# Mutations in a minibinder against a Lewinellaceae TPM domain-containing protein

Target, a TPM domain-containing protein from Lewinellaceae: MKLLSSSNYRQKILCLLCFCAVALTTIRAQSEADHIRVLGEHFQGATEVHVENGRIDILTKTHAIEVEWASKWKNSIGQALWYAQQKNVKAGIILLLKERKDLEHFYKLTSTLSYAGLSDLVTVMVYPDQFPGLTVGPPPIAPNDDHTLTHWLNLSSNKRHNASCEQNFGRTKNGRYCRADEGVACGRCGG

Starting binder: DDADLTPEEREEDREDAELLLKHLRKAGAKAGKRYPTVEAMRKLVARAKKNGMSLADLRNKLHK

A model of the two together, with the target as the first chain:
């Protein structure tokens, strides 16, 4: 059947389908970092804090918090304890649920911590269930009436990214919206 | 009150209660005996959700 008889027409339809699939995959692959950013702001903690043999996702005055997908709950135990002891604070774990049934992993995690006698040293929370009204997504496009804030400035590197830079625009942990003349243009996206 | 729940919402609460009760019993929590049936726990789950309490908060309360 020649539903798409012209090669240009078939190529355009295939490119559109591939673009949609890539976009969806890219968004889901980067959502853990978005959770760390939003939860870090919520707790007013430092994010991505370097320590020996790792990086703390969120560090507050009282906790070193590991953010982990619920299905990977086993990995969170060692990391949370390792980071917390380096800062002499309590360990925290925030499990990210993709679906309702992922709550079973919270039950398994808490049961395992209780068995080990660690329930007083490790605080466990569940996103989104224990964070009502807290939504996670990419940083919003600058919502004010200053239309010149069209770019994103990575404050750590002083690199400027334009809106086509999917990996950096609105996604670097230490950044802000900026004008097109701030910072140094990123060589990859052209700033 | 359960009267406001759709059949789908009631079945969701039953599923949630079944998993929670199984967890509490395995953990040896007193709530595992205090709520002897899935239906008894379902009513508690429904009340908790109506009051804006998450299942994680409910579990933490019952585990004590």
């Amino acid at each position: 059947m020649k539903l798409l008889s012209s090669s240009n027409y078939r190529q355009k339809i295939l490119c559109l389908l591939c673009f949609c699939a890539v976009a969806l995959t890219t968004i889901r692959a980067q959502s853990e970092a978005d959770h760390i950013r939003v939860l870090g702001e919520h707790f007013q903690g430092a994010t991505e804090v370097h320590v020996e043999n790792g990086r703390i996702d969120i560090l507050t005055k009282t906790h070193a918090i590991e953010v982990e997908w619920a299905s990977k709950w086993k990995n969170s135990i060692g990391q949370a304890l390792w980071y917390a002891q380096q800062k002499n604070v309590k360990a925290g774990i925030i499990l990210l649920l993709k679906e309702r049934k992922d709550l079973e992993h919270f039950y398994k995690l808490t049961s395992t911590l209780s068995y080990a006698g660690l329930s007083d040293l490790v605080t466990v929370m569940v996103y989104p269930d224990q964070f009502p009204g807290l939504t996670v997504g990419p940083p919003p496009i600058a919502p004010n009436d200053d239309h010149t804030l069209t770019h994103w400035l990575n404050l750590s590197s002083n690199k400027r990214h334009n809106a086509s830079c999917e990996q950096n625009f609105g996604r670097t942990k230490n950044g802000r919206y900026c004008r097109a003349d701030e910072g140094v243009a990123c060589g990859r996206c052209g700033g | 009150d359960d009267a406001d729940l759709t059949p789908e919402e009631r079945e969701e609460d039953r599923e949630d209660a079944e998993l929670l009760l199984k967890h509490l019993r395995k953990a040896g929590a007193k709530a595992g005996k205090r709520y002897p049936t899935v239906e008894a726990m379902r009513k508690l789950v429904a009340r908790a959700k109506k009051n804006g309490m998450s299942l994680a908060d409910l579990r933490n309360k019952l585990h004590k």

All structures and binding outcomes described here were predicted by computation, and none was measured.

## Asp16 to Glu and Arg59 to Trp

In the starting binder, Asp16 in helix 1 formed a salt bridge with target Arg100, and Arg59 in helix 4 lay against target Phe106, Tyr107 and Thr110. Changing them to Glu and Trp was predicted to be strongly advantageous, and this mutant became the current lead.

Trp59 packed against both aromatic residues and hydrogen-bonded to Thr110. Glu16 only grazed Arg100, and binder Glu15 also lost its salt bridge to that residue. The gain probably came from the indole, which offers a broad aromatic face and a hydrogen-bond donor, although the mutations were not tested separately.

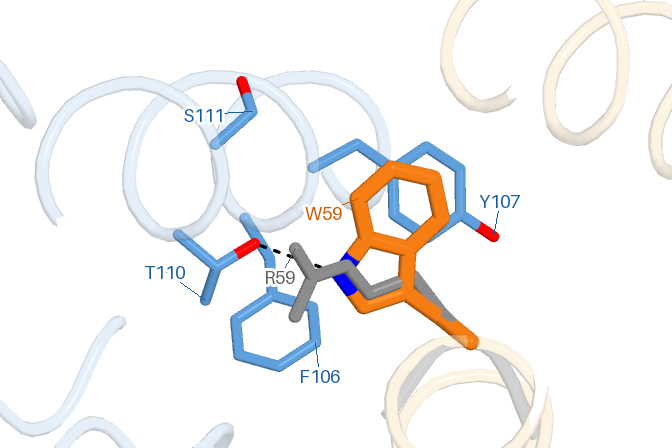
Arg59 to Trp beside target Phe106, Tyr107, Thr110 and Ser111, with the old binder overlaid on the new pose (old side chain gray, new orange, target residues blue). In every panel, a dashed line is a polar contact in that particular model; the text follows the consensus of the predictions, so the two can differ.

## Glu16 to Ala and His23 to Asn

Both mutations fell in helix 1. Glu16 had only brushed target Arg100, while His23 had hydrogen-bonded to target Glu104 and packed against Glu104, Tyr107 and Lys108. The pair was predicted to be severely damaging relative to the current lead.

The mutant could not be placed reliably on the target. Given how little Glu16 touched, the likelier cause was that Asn was too short to replace the histidine's contacts.

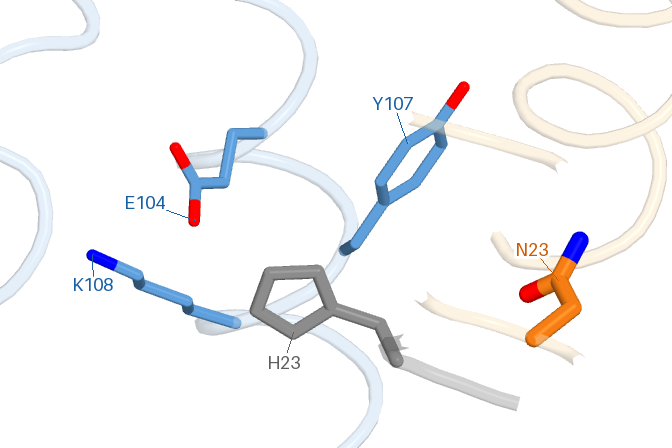
His23 to Asn, overlaid on the earlier design's pose, with target Glu104, Tyr107 and Lys108.

## Leu19 to His and Leu55 to Met

Binder Leu19 in helix 1 had rested on target Glu104 and Tyr107, and Leu55 in helix 4 on target Leu103. Replacing them with His and Met gave a mutant in which the change was predicted to be highly damaging.

Both new residues kept those contacts, and His19 added a hydrogen bond to Glu104. However, binder Lys22 lost its salt bridge to Glu104, and His23 lost its hydrogen bond. His19 may have competed with its neighbors for the same carboxylate, though a contribution from Met55 could not be excluded.

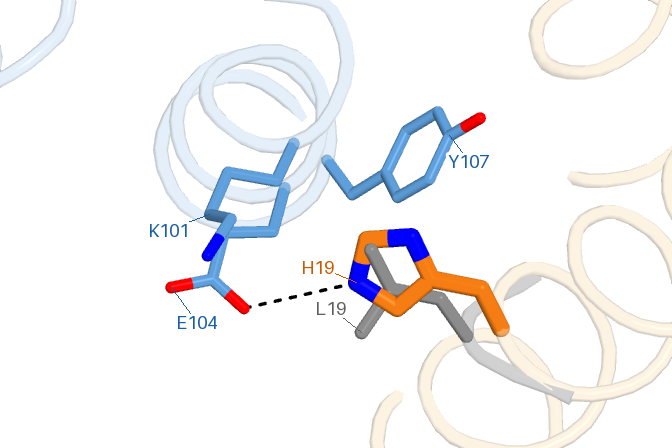
Leu19 to His with target Lys101, Glu104 and Tyr107.

## Lys49 to Pro and Leu55 to Val

Lys49, in binder helix 3, had no persistent target contact, whereas Leu55 sat against target Leu103. The predicted effect of introducing Pro and Val was severely damaging.

Val55 still reached Leu103, but the binder shifted, and Lys22 and His23 lost their polar bonds to target Glu104. Proline lacks a backbone hydrogen-bond donor and β-branched valine is a poor helix former, so either may have distorted the binder.

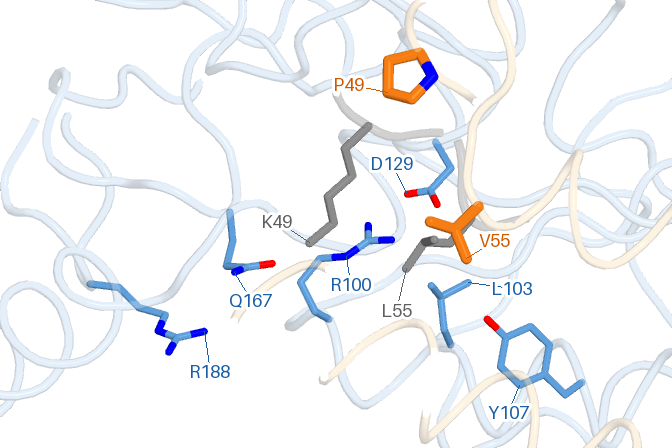
Leu55 to Val and Lys49 to Pro, with target residues including Arg100, Leu103, Tyr107 and Asp129.

## Gly32 to Val and His63 to Leu

Gly32 in helix 2 made no lasting contact with the target, and His63, near the end of helix 4, lightly touched target Thr110, Ser111 and Ser114. Substitution with Val and Leu was predicted to be advantageous. The mutant became the current lead, retaining Glu16 and Trp59.

Leu63 packed against Thr110, whose methyl group may suit an aliphatic partner. Val32 made no steady target contact, so any effect it had was presumably on the binder's own fold. The benefit could not be assigned to either alone.

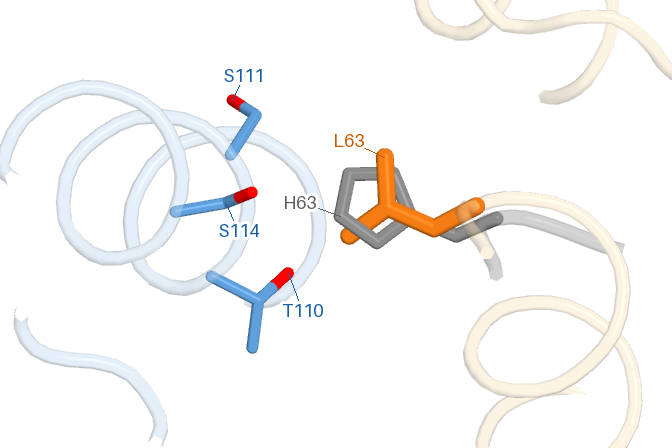
His63 to Leu with target Thr110, Ser111 and Ser114.

## Leu19 to Phe and Asp57 to Glu

In the current lead, Leu19 only skimmed target Glu104 and Tyr107, and Asp57 in helix 4 hydrogen-bonded to Gln130 in a target loop. Lengthening or enlarging these side chains, to Phe19 and Glu57, was predicted to be very damaging.

Phe19 packed against Glu104 and Tyr107, while Glu57 made only a faint contact with Gln130. The pose moved, binder Lys22 and His23 lost their polar bonds to Glu104, and His23 left target Lys108. As with His19, a ring at this position may have crowded the neighboring contacts.

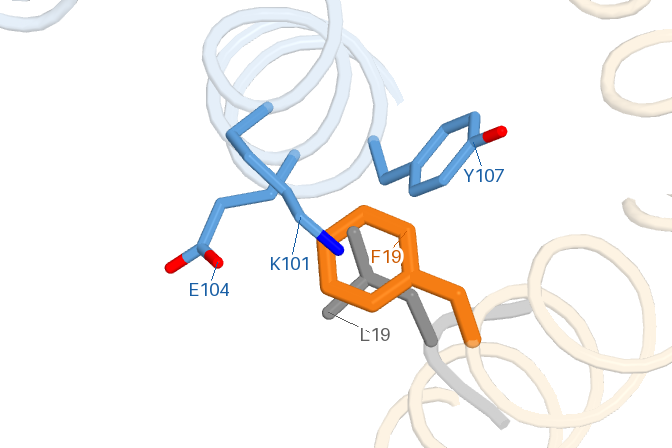
Leu19 to Phe with target Lys101, Glu104 and Tyr107.

## Leu55 to Trp and Ala56 to Met

At the start of helix 4, Leu55 had contacted target Leu103, and Ala56 had nestled against target Phe106, Val126 and Gln130. Together, the mutations to Trp and Met were predicted to be damaging.

Trp55 spread over target Leu103, Phe106, Tyr107, Val126 and Asp129 and hydrogen-bonded to Asp129. Met56 also reached Asp129, and binder Leu63 gained target Ser111. Yet binder Ser54 left Asp129, and the hydrogen bonds from His23 to target Glu104 and from Asp57 to target Gln130 disappeared. The added bulk probably displaced interactions worth more than those it created.

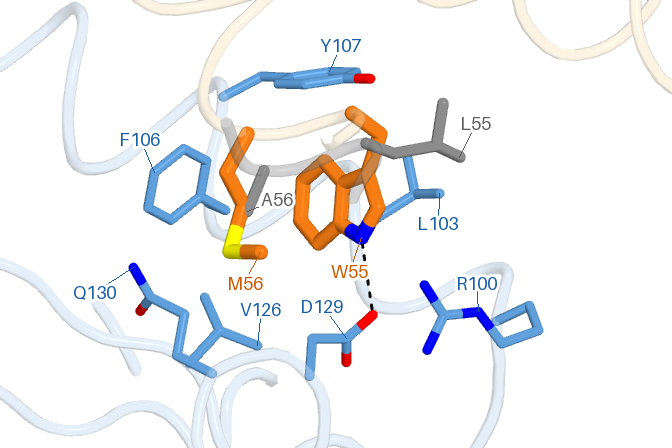
Leu55 to Trp and Ala56 to Met, with target residues including Leu103, Phe106, Tyr107, Val126, Asp129 and Gln130.

## His23 to Ser and Ala56 to Thr

Binder His23 had engaged target Glu104, Tyr107 and Lys108, and Ala56 had fitted against target Phe106, Val126 and Gln130. With Ser and Thr in their places, the prediction was for a strongly damaging effect.

Ser23 retained only Tyr107, and Thr56 exchanged Gln130 for target Asp129. Binder Leu63 picked up target Ser111, but Lys22 lost its salt bridge, Ser54 its packing and Asp57 its hydrogen bond. Serine, like asparagine, seemed too short for position 23, while threonine, like methionine, may have been too large for position 56.

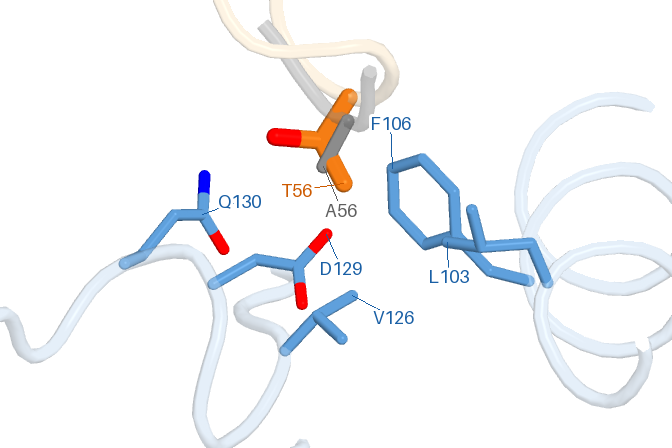
Ala56 to Thr with target Leu103, Phe106, Val126, Asp129 and Gln130.

## Ala27 to Met and Asp57 to Glu

Ala27 in helix 1 had been in marginal contact with target Ser111, and Asp57 had hydrogen-bonded to target Gln130. This mutant carried Met27 and Glu57, a combination predicted to be damaging.

Met27 packed against Ser111, but binder Leu63 no longer packed against target Thr110. Glu57 again failed to keep the hydrogen bond, suggesting that its extra methylene put the carboxylate out of position.

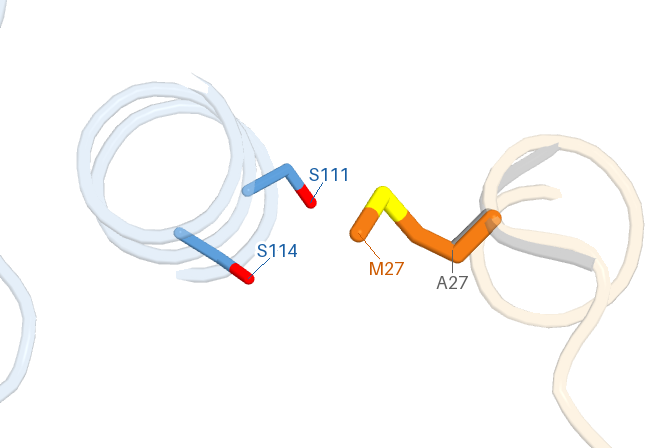
Ala27 to Met with target Ser111 and Ser114, the old binder overlaid on the new pose.

## Leu20 to Val and Trp59 to Gln

Leu20 in helix 1 and Trp59 in helix 4 had both packed against target Tyr107, with Trp59 also contacting target Phe106 and Thr110. Exchanging them for Val and Gln was predicted to be severely damaging.

No dependable binding mode emerged. Shrinking both side chains probably removed much of the nonpolar surface that covered Tyr107.

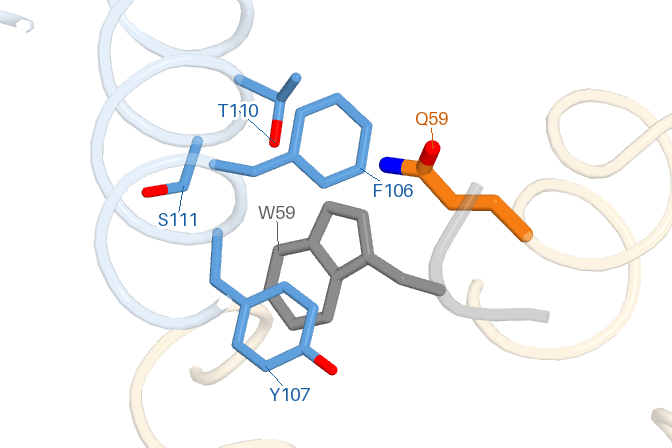
Trp59 to Gln, overlaid on the earlier design's pose, with target Phe106, Tyr107, Thr110 and Ser111.

## Ala27 to Gly and Leu55 to Tyr

Binder Ala27 had just reached target Ser111, and Leu55 had lain against target Leu103. A highly damaging effect was predicted for their replacement by Gly and Tyr.

Gly27 made no steady contact. Tyr55 kept Leu103 and both packed against and hydrogen-bonded to target Arg100, while binder Glu16 gained packing and a hydrogen bond with target Tyr107. These contacts did not explain the result. Glycine may have destabilized helix 1, or tyrosine may have fitted poorly.

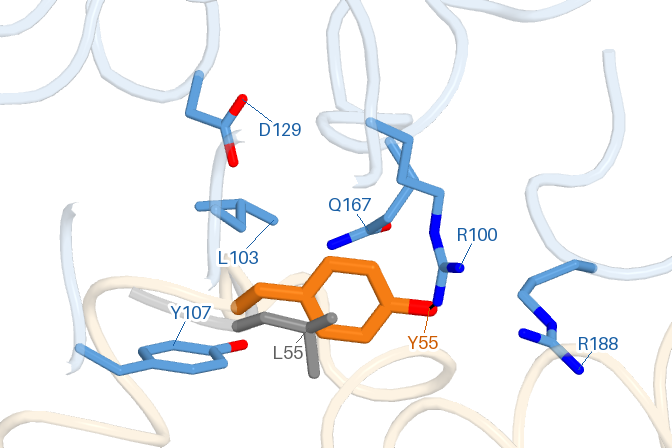
Leu55 to Tyr with target residues including Arg100, Leu103, Tyr107 and Asp129, the old binder overlaid on the new pose.

## Leu20 to Gly and Ala27 to Pro

Along helix 1, Leu20 had packed against target Tyr107 and Ala27 had grazed target Ser111. Placing Gly and Pro at these positions was predicted to be very damaging.

The binder's position on the target became uncertain. Both residues disfavor helices, and glycine also removed the side chain that met Tyr107, so fold and interface may both have suffered.

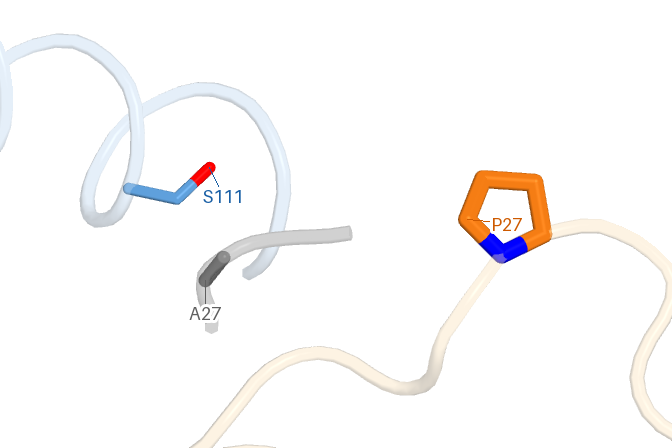
Ala27 to Pro, overlaid on the earlier design's pose, with target Ser111.

## Lys22 to Arg and His23 to Arg

In helix 1, Lys22 had formed a salt bridge with target Glu104, and His23 had hydrogen-bonded to it while packing against Glu104 and target Tyr107 and Lys108. Arginine at both positions was predicted to be tolerated, with essentially no change, and the current lead was kept.

Both arginines formed salt bridges with Glu104, Arg23 preserved the histidine's packing, and binder Leu63 gained target Ser111. Unlike Asn or Ser, Arg appeared long enough for position 23. Its positive charge lay near Lys108, however, and repulsion may have offset the new salt bridge.

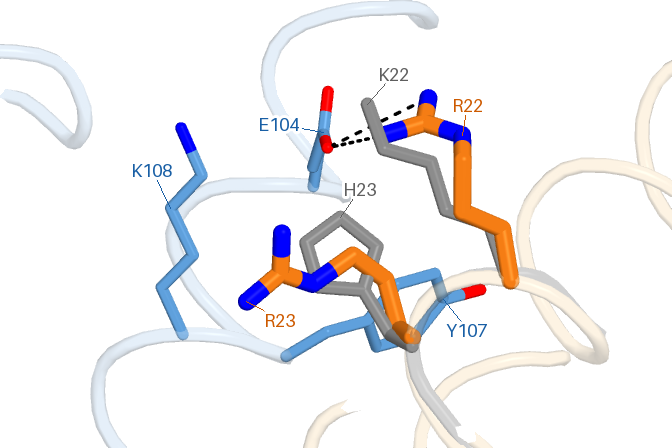
His23 to Arg and Lys22 to Arg with target Glu104, Tyr107 and Lys108.

## Leu20 to Thr and Trp59 to Glu

Binder Leu20 and Trp59 had shared target Tyr107, and Trp59 had also packed against target Phe106 and hydrogen-bonded to target Thr110. The mutations to Thr and Glu were predicted to be strongly damaging.

The model again yielded no trustworthy placement. Smaller polar residues were probably poor partners for the aromatic patch, and burying a carboxylate there would be expected to carry a desolvation cost.

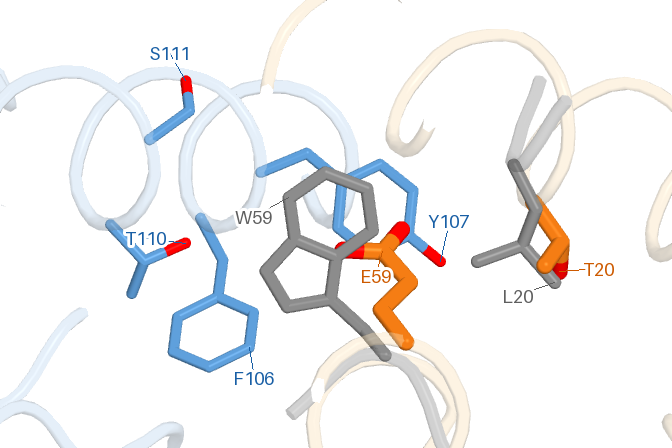
Trp59 to Glu and Leu20 to Thr, overlaid on the earlier design's pose, with target Phe106, Tyr107, Thr110 and Ser111.

## Leu20 to Ala and Asn60 to Gly

Leu20 had leaned on target Tyr107, and Asn60 in helix 4 had made slight contact with target Phe106 and Gln130. Truncation to Ala and Gly was predicted to be severely damaging.

Ala20 still touched Tyr107 and binder Leu19 gained target Leu103, but Gly60 had no steady contact, and Lys22 and His23 lost their polar bonds to target Glu104. Since Trp59 was intact, the result suggested that leucine's bulk helped to seat helix 1, although glycine may also have weakened helix 4.

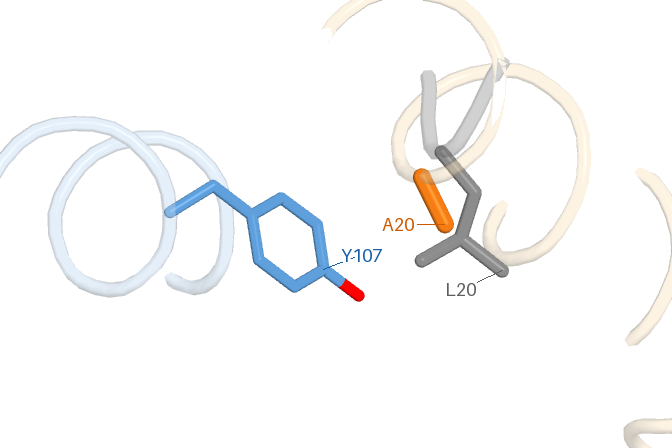
Leu20 to Ala with target Tyr107.

## Asp57 to Pro and Asn60 to Gln

In helix 4, Asp57 had hydrogen-bonded to target Gln130, and Asn60 had brushed target Phe106 and Gln130. The mutant with Pro57 and Gln60 was assessed against the current lead, and the change was predicted to be damaging.

Gln60 packed against Phe106 and hydrogen-bonded to Gln130 and the backbone of target Val124. Pro57 merely packed against Gln130, and binder Ser54 lost target Asp129. Proline may have disturbed the start of the helix, masking any benefit from Gln60.

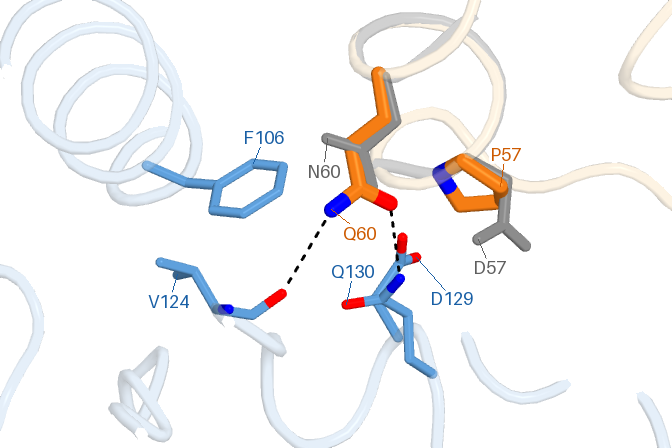
Asn60 to Gln and Asp57 to Pro with target Phe106, Val124, Asp129 and Gln130, the old binder overlaid on the new pose.

## Final design and features favored by the predictions

The best design combined Asp16 to Glu, Gly32 to Val, Arg59 to Trp and His63 to Leu. These mutations were predicted to be strongly advantageous over the starting binder, and the interface was modelled with confidence.

Final binder: DDADLTPEEREEDREEAELLLKHLRKAGAKAVKRYPTVEAMRKLVARAKKNGMSLADLWNKLLK

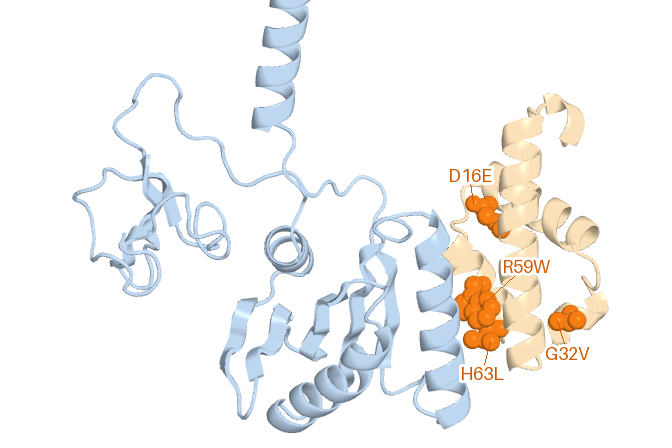
The whole final complex, with the target pale blue, the binder pale orange and side chains that differ from the start as orange spheres.

The predictions favored a nonpolar core over target Phe106, Tyr107 and Thr110, supplied by binder Leu20, Trp59 and Leu63, with the tryptophan also hydrogen-bonding to Thr110. Beside it, they favored leucine at binder position 55 against target Leu103 and a small alanine at position 56 against target Phe106, Val126 and Gln130.

At the edges, target Glu104 was best served by Lys or Arg at binder position 22 and His or Arg at position 23. The target loop was matched by binder Ser54 against Asp129 and Asp57 hydrogen-bonded to Gln130. Salt bridges to target Arg100 appeared dispensable.

Because mutations came in pairs, individual preferences remained inferences. The predictions argued against smaller residues at binder positions 20, 23 and 59, rings at 19, added bulk at 55 and 56, glutamate at 57, and new glycines or prolines in helices. Extra contacts were not favored when they came at the expense of the existing bonds to target Glu104 and Gln130.